Biochemist: The target is the phytocyanin domain-containing protein from Linum.
Target sequence: MEQSCFVSSAITALLLLLVHGQSLFAGATTYTVGGLDGWTMEQAKIWPKGKSFKAGDYLEFTYNYEFVNVITTAKKTEYDQCKLPVFGIYQSGRDFIRLHRGHNYFFSGMGGQCQLGFKMAIFAE
Starting binder, a 94-residue minibinder: DDEFERIEREAEEILASGDDDAGRRLADLFKRLLAALRERAKREGISPRQAAILRSDVKELIELMAEAYPGSSEIKQLYQEFNANQGASFLSPN

Predicted complex (target, then binder):
């Protein structure tokens, strides 16, 4: 019951976002991770420092999809262990990922990159 | 638009119903949502950036549906079709 209510609420909230898409873009901030450098191991470490994030903001990830990807998870254990989740795997080369309230974890799961430190943790108010 | 409002209400009814075939009904509703989003994008125009954001939000939606209904072959098939397309034809139904 609790898990079903939570998932149903998340689906409903996202439907509202999609239905009212143009009006919601007016209120959301988009941050380009790494600026001109994009999503790299160095930028994953340094880029979030000194920034404040809010739930509903988007992070834009740009990268060469042949060598890098973006994994997002809310589970610290998956982040710490570099364990691939079932969902939240992005490989397009340009992704916009919406921040939920609380901890948002990101890493690249390709070529042992996460184990080498290609990971980023974001807290959204 | 009236179609988006009908989609939203029907989704709430399906999610509240507890029906054994809620997954199939949501999968059908998701197809209607995609058609409605394509129609709105065609009618109003959409920038490449806006299209990428929309594709990411739609990806999140189908992933949440698949998490909620892990036994639904219909939702699993939709997810696989969506990922295989990578959104290249997401806003172009041909």
């Amino acid at each position: 019951m609790e898990q079903s209510c939570f998932v149903s609420s998340a689906i409903t909230a996202l439907l509202l976002l999609l239905v009212h898409g143009q009006s919601l873009f007016a209120g959301a901030t988009t941050y380009t991770v790494g600026g001109l450098d994009g999503w790299t191991m160095e930028q994953a470490k340094i880029w979030p420092k000194g920034k404040s994030f809010k739930a509903g903001d988007y992070l834009e990830f740009t990268y060469n999809y042949e060598f890098v990807n973006v994994i997002t998870t809310a589970k610290k254990t998956e982040y710490d262990q570099c364990k691939l989740p079932v969902f939240g795997i992005y490989q397009s080369g340009r992704d916009f990922i919406r921040l939920h309230r609380g901890h948002n974890y990101f890493f690249s799961g390709m070529g042992g990159q996460c184990q080498l430190g290609f990971k980023m943790a974001i807290f959204a108010e | 638009d009236d179609e988006f409002e009908r989609i939203e209400r029907e989704a709430e009814e399906i999610l509240a119903s507890g029906d054994d075939d809620a997954g199939r009904r949501l999968a059908d509703l998701f197809k209607r949502l995609l058609a409605a989003l394509r129609e709105r994008a065609k009618r109003e125009g959409i920038s490449p950036r806006q299209a990428a954001i929309l594709r990411s939000d739609v990806k999140e939606l189908i992933e949440l549906m698949a998490e909620a209904y892990p036994g639904s072959s219909e939702i699993k098939q939709l997810y696989q079709e969506f990922n295989a397309n990578q959104g290249a034809s997401f806003l172009s139904p041909n």
The complexes discussed here are model-generated, and the binding effects are predictions scored from those modelled interfaces, not measurements.

Biochemist: Start with Leu15Phe. Leu15 sits on the binder's helix 1 and packs against the target's Ser8 and Ile11. Is the Leu15Phe variant a stronger binder?

Structural biologist: No, it is predicted to bind about as well. Phe15 packs on the same two target residues, while the binder's Leu64 loses its contact with the target's Ile11. One greasy side chain replaces another, which probably explains the small effect. The template stays as it was.

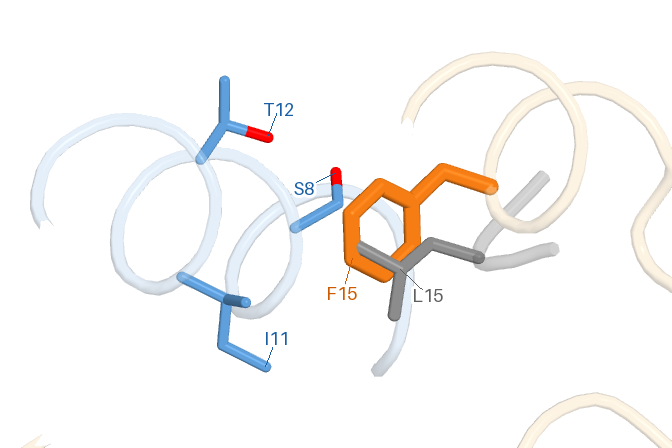
Leu15Phe beside the target's Ser8, Ile11 and Thr12, with the old side chain in gray, the new one in orange and the target's residues in blue. These views use one predicted model apiece and draw its polar contacts as dashes; some don't hold up in repeat predictions, and the text doesn't count them.

Biochemist: Next is Ala66Val on helix 3, where Ala66 packs on the target's Phe87. Predict the consequence for target engagement.

Structural biologist: Probably no change in engagement. Val66 still packs on Phe87. Elsewhere, the binder's Asp57 gains a salt bridge with the target's Arg98 and Leu64 reaches Val7, but Leu15 lets go of Ser8. Valine adds only a little nonpolar bulk, so a small effect seems reasonable. The mutation is not carried forward.

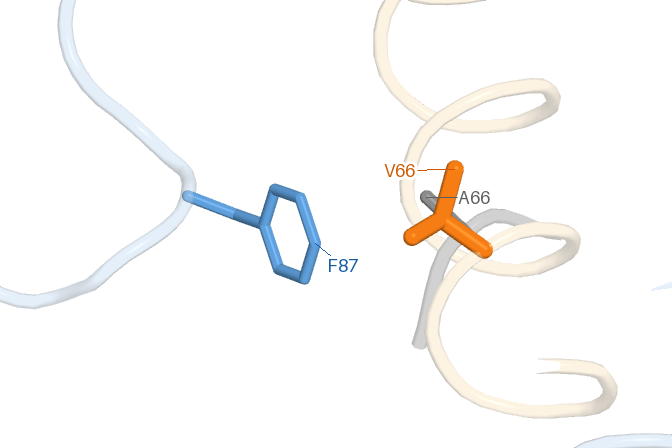
Ala66Val beside the target's Phe87.

Biochemist: Ala52, also on helix 3, packs on the target's Phe96. Is Ala52Trp bad news for binding?

Structural biologist: Neither good nor bad, by the prediction. Trp52 keeps Phe96 and adds Ser92. The binder's Arg49 now packs on the target's Thr30 and is no longer close to the like-charged Arg94, yet Leu15 loses Ser8. The added aromatic surface brings contacts without a predicted benefit, and the contacts don't show why. The template is unchanged.

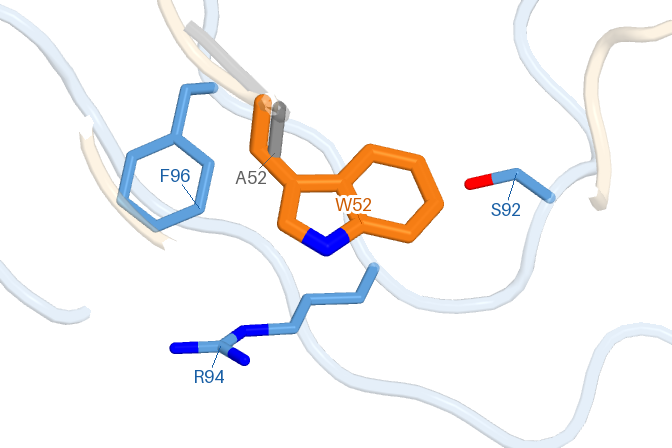
Ala52Trp beside the target's Ser92, Arg94 and Phe96.

Biochemist: Now Gly87Arg, in the loop near the binder's C-terminus. Gly87 has no steady contact with the target. Does the mutation improve affinity?

Structural biologist: Yes, affinity is predicted to improve. Arg87 packs on the target's Tyr65 and Ser92, and the binder's Arg55 gains a hydrogen bond to the backbone of Arg94. A likely reason is reach: arginine has a long side chain where glycine has none. Gly87Arg joins the template.

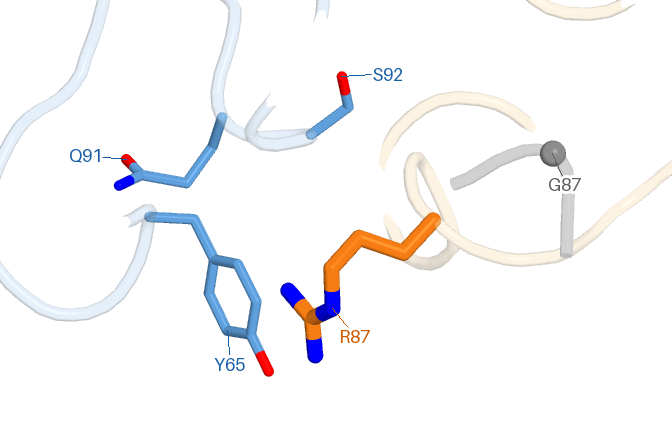
Gly87Arg beside the target's Tyr65, Gln91 and Ser92, with the old binder laid onto the new pose.

Biochemist: The next step combines Leu33Phe, Glu63Gln and Tyr79Ala. Leu33, on helix 2, only grazes the target's Leu18. Glu63, on helix 3, packs on Phe87 and hydrogen-bonds to the backbone of Gly88. Tyr79, on helix 4, packs on Phe87 and hydrogen-bonds to the backbone of Val86. Is binding gained or reduced?

Structural biologist: Reduced, and by a large margin in the prediction. Phe33 packs on the target's Leu15 and Leu18, but Gln63 keeps only Phe87, and Ala79 hardly meets it. Arg55 also loses its bond to the Arg94 backbone. Lost polar contacts and lost aromatic surface may both contribute; the step cannot separate them. All three mutations are dropped.

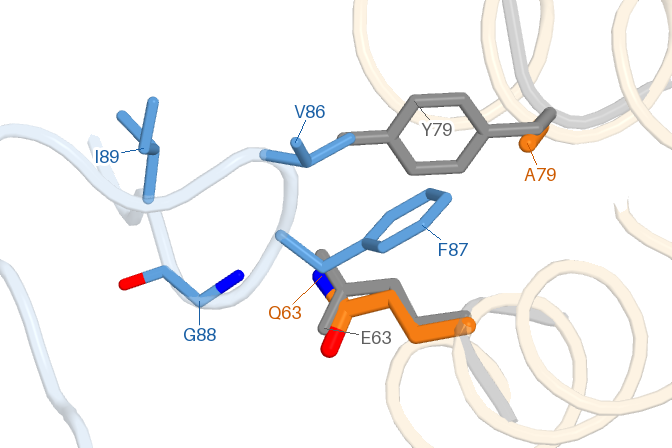
Glu63Gln and Tyr79Ala beside the target's Val86, Phe87, Gly88 and Ile89.

Biochemist: Arg49, on helix 3, packs on the target's Arg94 and Phe96, with its charge close to Arg94's like charge. Is the Arg49Thr variant a stronger binder?

Structural biologist: No, it is expected to bind about as well. Thr49 hydrogen-bonds to Arg94 and still packs on Phe96. Leu33 gains the target's Leu15, while Arg55 loses its hydrogen bond to Ser92. Relief from the like charges may be offset by the smaller side chain and that lost bond. Arg49 stays in the template.

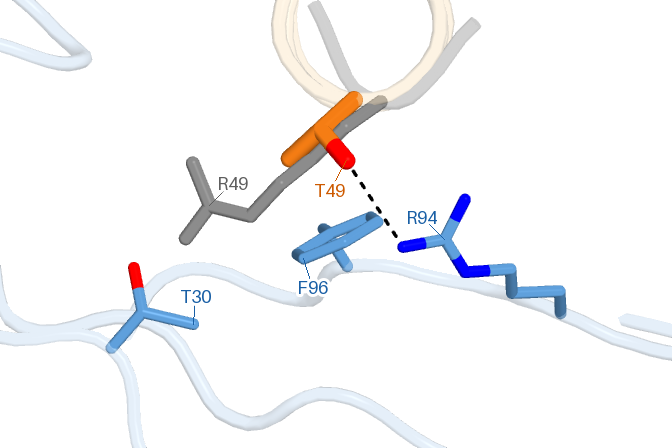
Arg49Thr beside the target's Thr30, Arg94 and Phe96.

Biochemist: Three helix 3 mutations come together: Lys59His, Glu67Met and Ala68Gln. Lys59 packs on the target's Tyr90 and hydrogen-bonds to the backbone of Ile89. Glu67 lightly touches Phe87, and Ala68 lightly touches Gln3, Val7 and Ile11. Predict the consequence for target engagement.

Structural biologist: Probably stronger engagement. His59 keeps Tyr90 but gives up the Ile89 bond. Met67 packs on Phe87, and Gln68 packs on Ser8 and Ile11 while hydrogen-bonding to Ser4. Leu64 also gains Val7. Swapping a charged side chain for a nonpolar one beside Phe87 plausibly helps, but no single mutation can take the credit. All three enter the template.

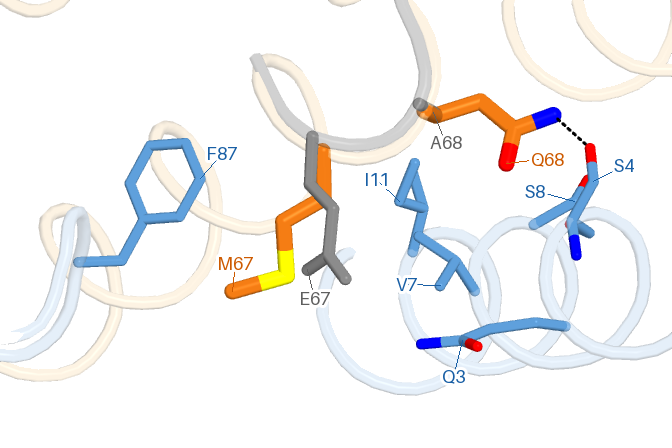
Ala68Gln and Glu67Met beside the target's Gln3, Ser4, Val7, Ser8, Ile11 and Phe87.

Biochemist: Helix 3 again, with Ile53Trp, Val58Tyr and His59Tyr. Ile53 packs on the target's Phe96, Val58 just brushes Leu18, and His59 packs on Tyr90. Is this trio bad news for binding?

Structural biologist: Yes, bad news: binding is predicted to be weaker. Trp53 packs on the target's Tyr58 and Phe96, and Tyr59 packs on Tyr90 and hydrogen-bonds to the backbone of Ile89. The binder's new Tyr58 still only brushes Leu18. Arg49 gains a salt bridge with the target's Glu60, but Leu37 loses Leu18 and Leu64 loses Val7. Perhaps the added bulk disturbs those neighbours; which mutation is responsible is unclear. The template stays.

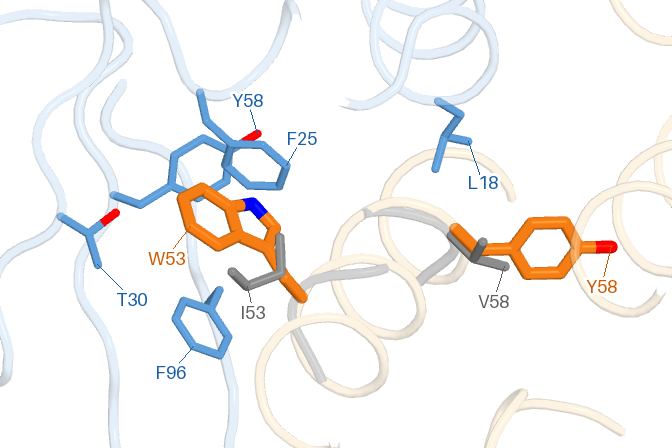
Ile53Trp and Val58Tyr beside the target's Leu18, Phe25, Thr30, Tyr58 and Phe96.

Biochemist: Leu15Phe returns, now with Arg55Glu and Glu63Lys. Leu15 packs on the target's Ile11. On helix 3, Arg55 hydrogen-bonds to the backbone of Arg94, while Glu63 packs on Phe87 and hydrogen-bonds to the backbone of Gly88. Does the combination improve affinity?

Structural biologist: No, affinity is predicted to drop sharply. Phe15 keeps Ile11, but Glu55 has no steady target contact and Lys63 retains only Phe87. The binder's Glu60 loses its salt bridge with Arg98, Arg49 loses Arg94, and Leu37 loses Leu18. The lost polar contacts are the likely problem. Leu15Phe looks neutral by itself in an earlier template, so suspicion falls more on the two charge reversals, though neither is isolated. None is kept.

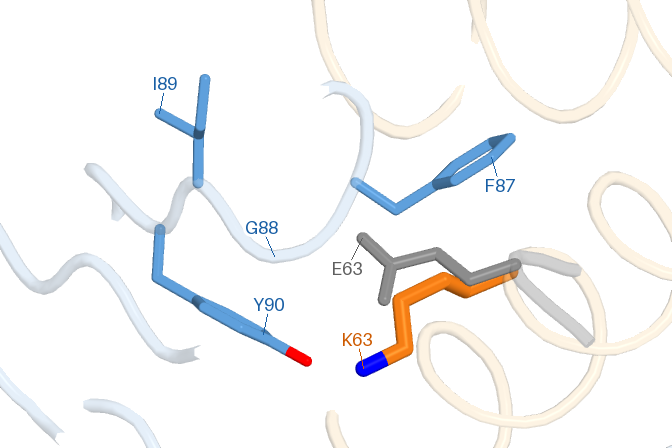
Glu63Lys beside the target's Phe87, Gly88, Ile89 and Tyr90.

Biochemist: Tyr79Lys now stands alone. Tyr79, on helix 4, packs on the target's Phe87. Is binding gained or reduced?

Structural biologist: Neither; it is predicted to be essentially unchanged. Lys79 only skims Phe87, but Gln68 gains Val7 and Gln86 gains a hydrogen bond to the backbone of Ser92. Those gains may compensate for the lost aromatic packing. The template keeps Tyr79.

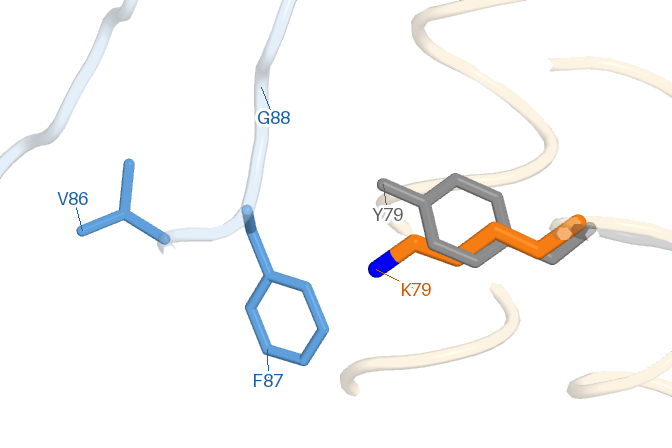
Tyr79Lys beside the target's Val86, Phe87 and Gly88.

Biochemist: Ser56, on helix 3, packs on the target's Phe96 and hydrogen-bonds to its backbone. Is the Ser56Gly variant a stronger binder?

Structural biologist: Yes, stronger, according to the prediction. Yet Gly56 makes only slight contact with Tyr90 and Phe96, and Gln68 loses its hydrogen bond to Ser4. The one listed gain is Ile53 packing on the target's Tyr58. These contacts don't account for the improvement. Ser56Gly is carried forward.

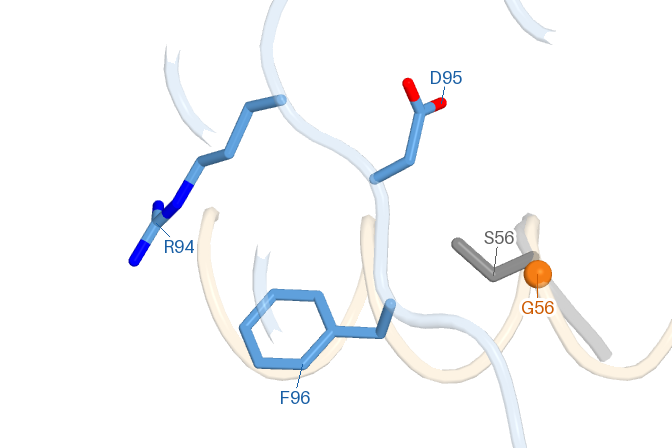
Ser56Gly beside the target's Arg94, Asp95 and Phe96.

Biochemist: Next, Glu12Asn, Arg40Tyr and Ile53Ser together. Glu12, on helix 1, slightly touches the target's Thr12. Arg40, on helix 2, hydrogen-bonds to the backbone of Leu18 and Val19. Ile53, on helix 3, packs on Tyr58 and Phe96. Predict the consequence for target engagement.

Structural biologist: Probably much weaker engagement. The model does not settle on a reliable placement for the variant, so there are no new contacts to interpret. Putting small, polar serine where isoleucine meets two aromatics is a plausible liability, but the three effects cannot be separated. The template is retained.

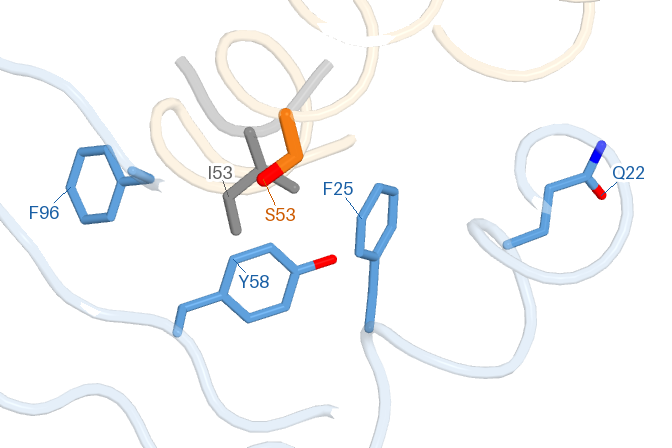
Ile53Ser beside the target's Gln22, Phe25, Tyr58 and Phe96.

Biochemist: Asp57, on helix 3, packs on the target's Leu14, Leu18 and Tyr58, and hydrogen-bonds to Tyr58. Is Asp57Asn bad news for binding?

Structural biologist: Neither good nor bad, as predicted. Asn57 keeps all those contacts, including the hydrogen bond, and adds Leu17, while Ile53 loses Tyr58. Asparagine is similar in size and still polar, so the negative charge seems inessential here. Asp57 remains.

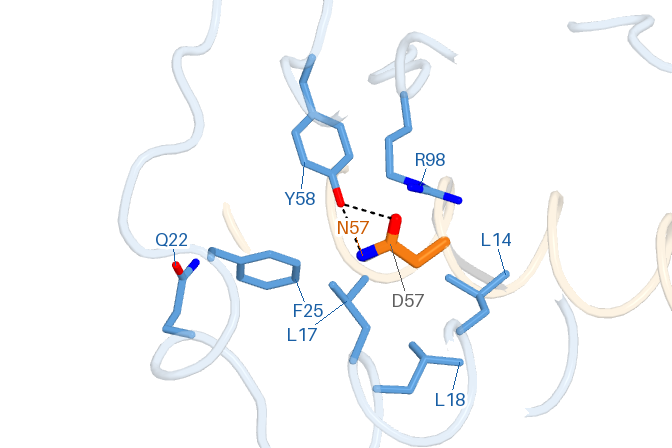
Asp57Asn beside the target's Leu14, Leu17, Leu18, Gln22, Phe25, Tyr58 and Arg98.

Biochemist: Gln86, in the C-terminal loop, hydrogen-bonds to the backbone of the target's Ile89 and Gln91 and packs on Tyr90 and Ser92. Does Gln86Glu improve affinity?

Structural biologist: No, affinity is predicted to hold steady. Glu86 packs on Tyr90, Gln91 and Ser92 and hydrogen-bonds to the backbone of Gln91 and Ser92. Arg87 also gains a bond to the Gln91 backbone. However, Glu86 lies near the like-charged Asp95, which may cancel the gains. Gln86 stays.

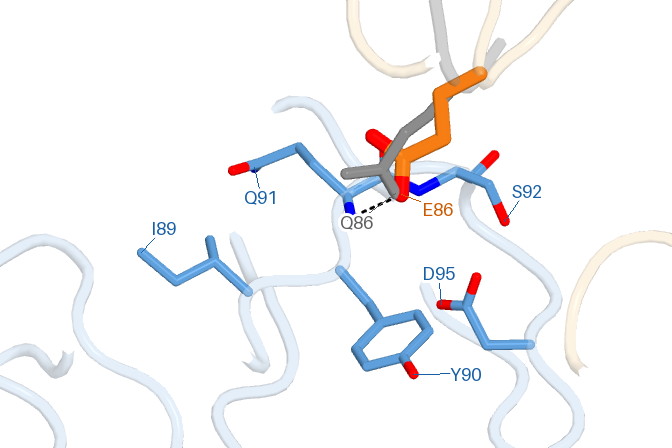
Gln86Glu beside the target's Ile89, Tyr90, Gln91, Ser92 and Asp95.

Biochemist: Then Glu60His, Gln86Tyr and Arg87Gln. Glu60, on helix 3, packs on the target's Leu14, forms a salt bridge with Arg98 and hydrogen-bonds to His100. Gln86 has the contacts just described, and Arg87 packs on Tyr65 and Ser92. Is binding gained or reduced?

Structural biologist: Reduced, with a large predicted loss. His60 keeps only Leu14, Tyr86 packs on Gln91 and Ser92 without the backbone bonds, and Gln87 keeps only Tyr65. Losing the salt bridge and several hydrogen bonds is a likely cause, though the shares are unknown. All three are rejected.

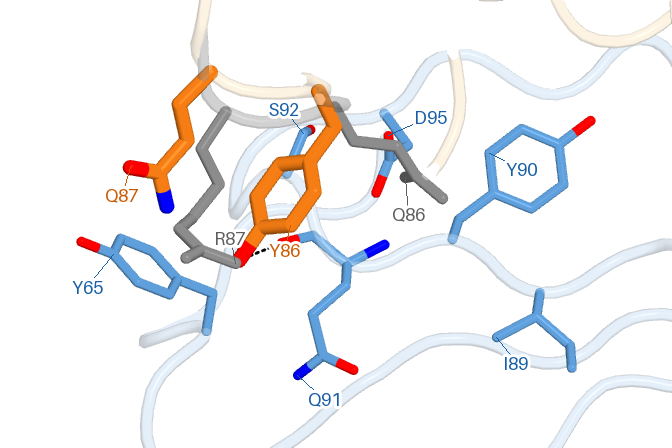
Gln86Tyr and Arg87Gln beside the target's Tyr65, Ile89, Tyr90, Gln91, Ser92 and Asp95.

Biochemist: Phe4, on helix 1, packs on the target's Val19. Is the Phe4Trp variant a stronger binder?

Structural biologist: No, it is predicted to bind about as well. Trp4 packs on Val19 too, so one aromatic seems to serve as well as the other. Phe4 is kept.

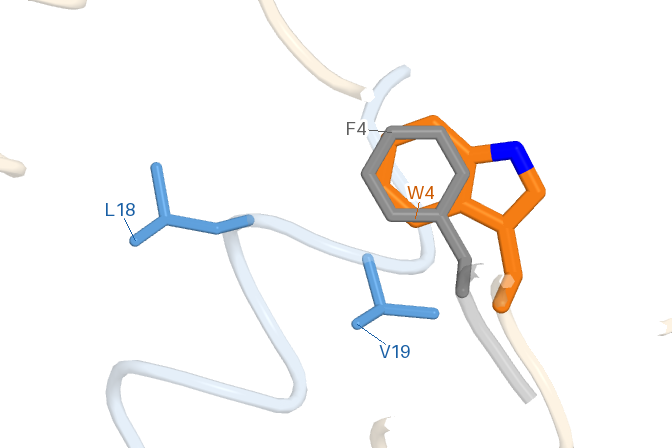
Phe4Trp beside the target's Leu18 and Val19.

Biochemist: Which design finishes best?

Structural biologist: The template with Gly87Arg, Lys59His, Glu67Met, Ala68Gln and Ser56Gly. Its binding is predicted to be far stronger than the starting binder's.
Final binder: DDEFERIEREAEEILASGDDDAGRRLADLFKRLLAALRERAKREGISPRQAAILRGDVHELIELMAMQYPGSSEIKQLYQEFNANQRASFLSPN

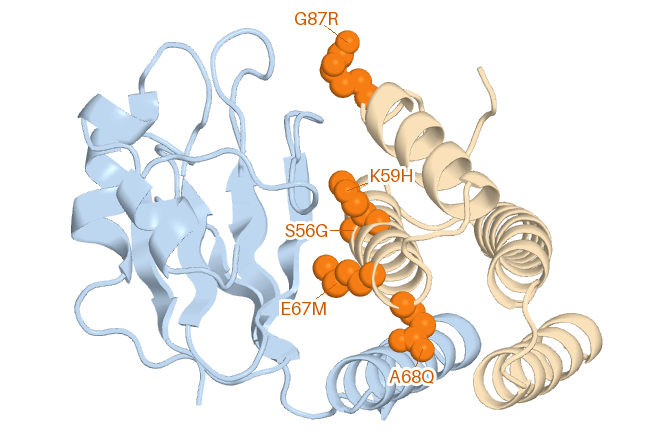
The whole final complex, target in pale blue and binder in pale orange, with side chains that differ from the start as orange spheres.

Biochemist: What does this target want from a binder?

Structural biologist: The predictions favor a nonpolar face against the target's helix: Leu15, Leu61 and Leu64 sit along it, with phenylalanine tolerated at 15. Phe4 meets Val19, where either aromatic tested serves. Ile53 faces Tyr58 and Phe96; both serine and tryptophan there appear only in losing combinations, so isoleucine is the safer choice.

Biochemist: And the polar positions?

Structural biologist: Keep Glu60 for Arg98 and His100, Arg55 for the Arg94 backbone and Ser92, and Glu63 for the Gly88 backbone. Their replacements all come in losing groups, so each one's weight is uncertain. At 57, a polar side chain that can hydrogen-bond to Tyr58 is enough. In the loop, long Arg87 is favored over glycine, while Gln86 and Glu86 score alike. Met67 and Gln68 look promising beside Phe87 and the target's helix, but they arrive together with His59. Gly56 is favored for reasons the contacts don't reveal.

Biochemist: What should be avoided?

Structural biologist: Avoid giving up several polar contacts at once, and don't assume that extra bulk helps: Ala52Trp and Ala66Val gain nothing in the predictions. Nor is every contact precious, since Tyr79Lys and Arg49Thr cost little when made alone.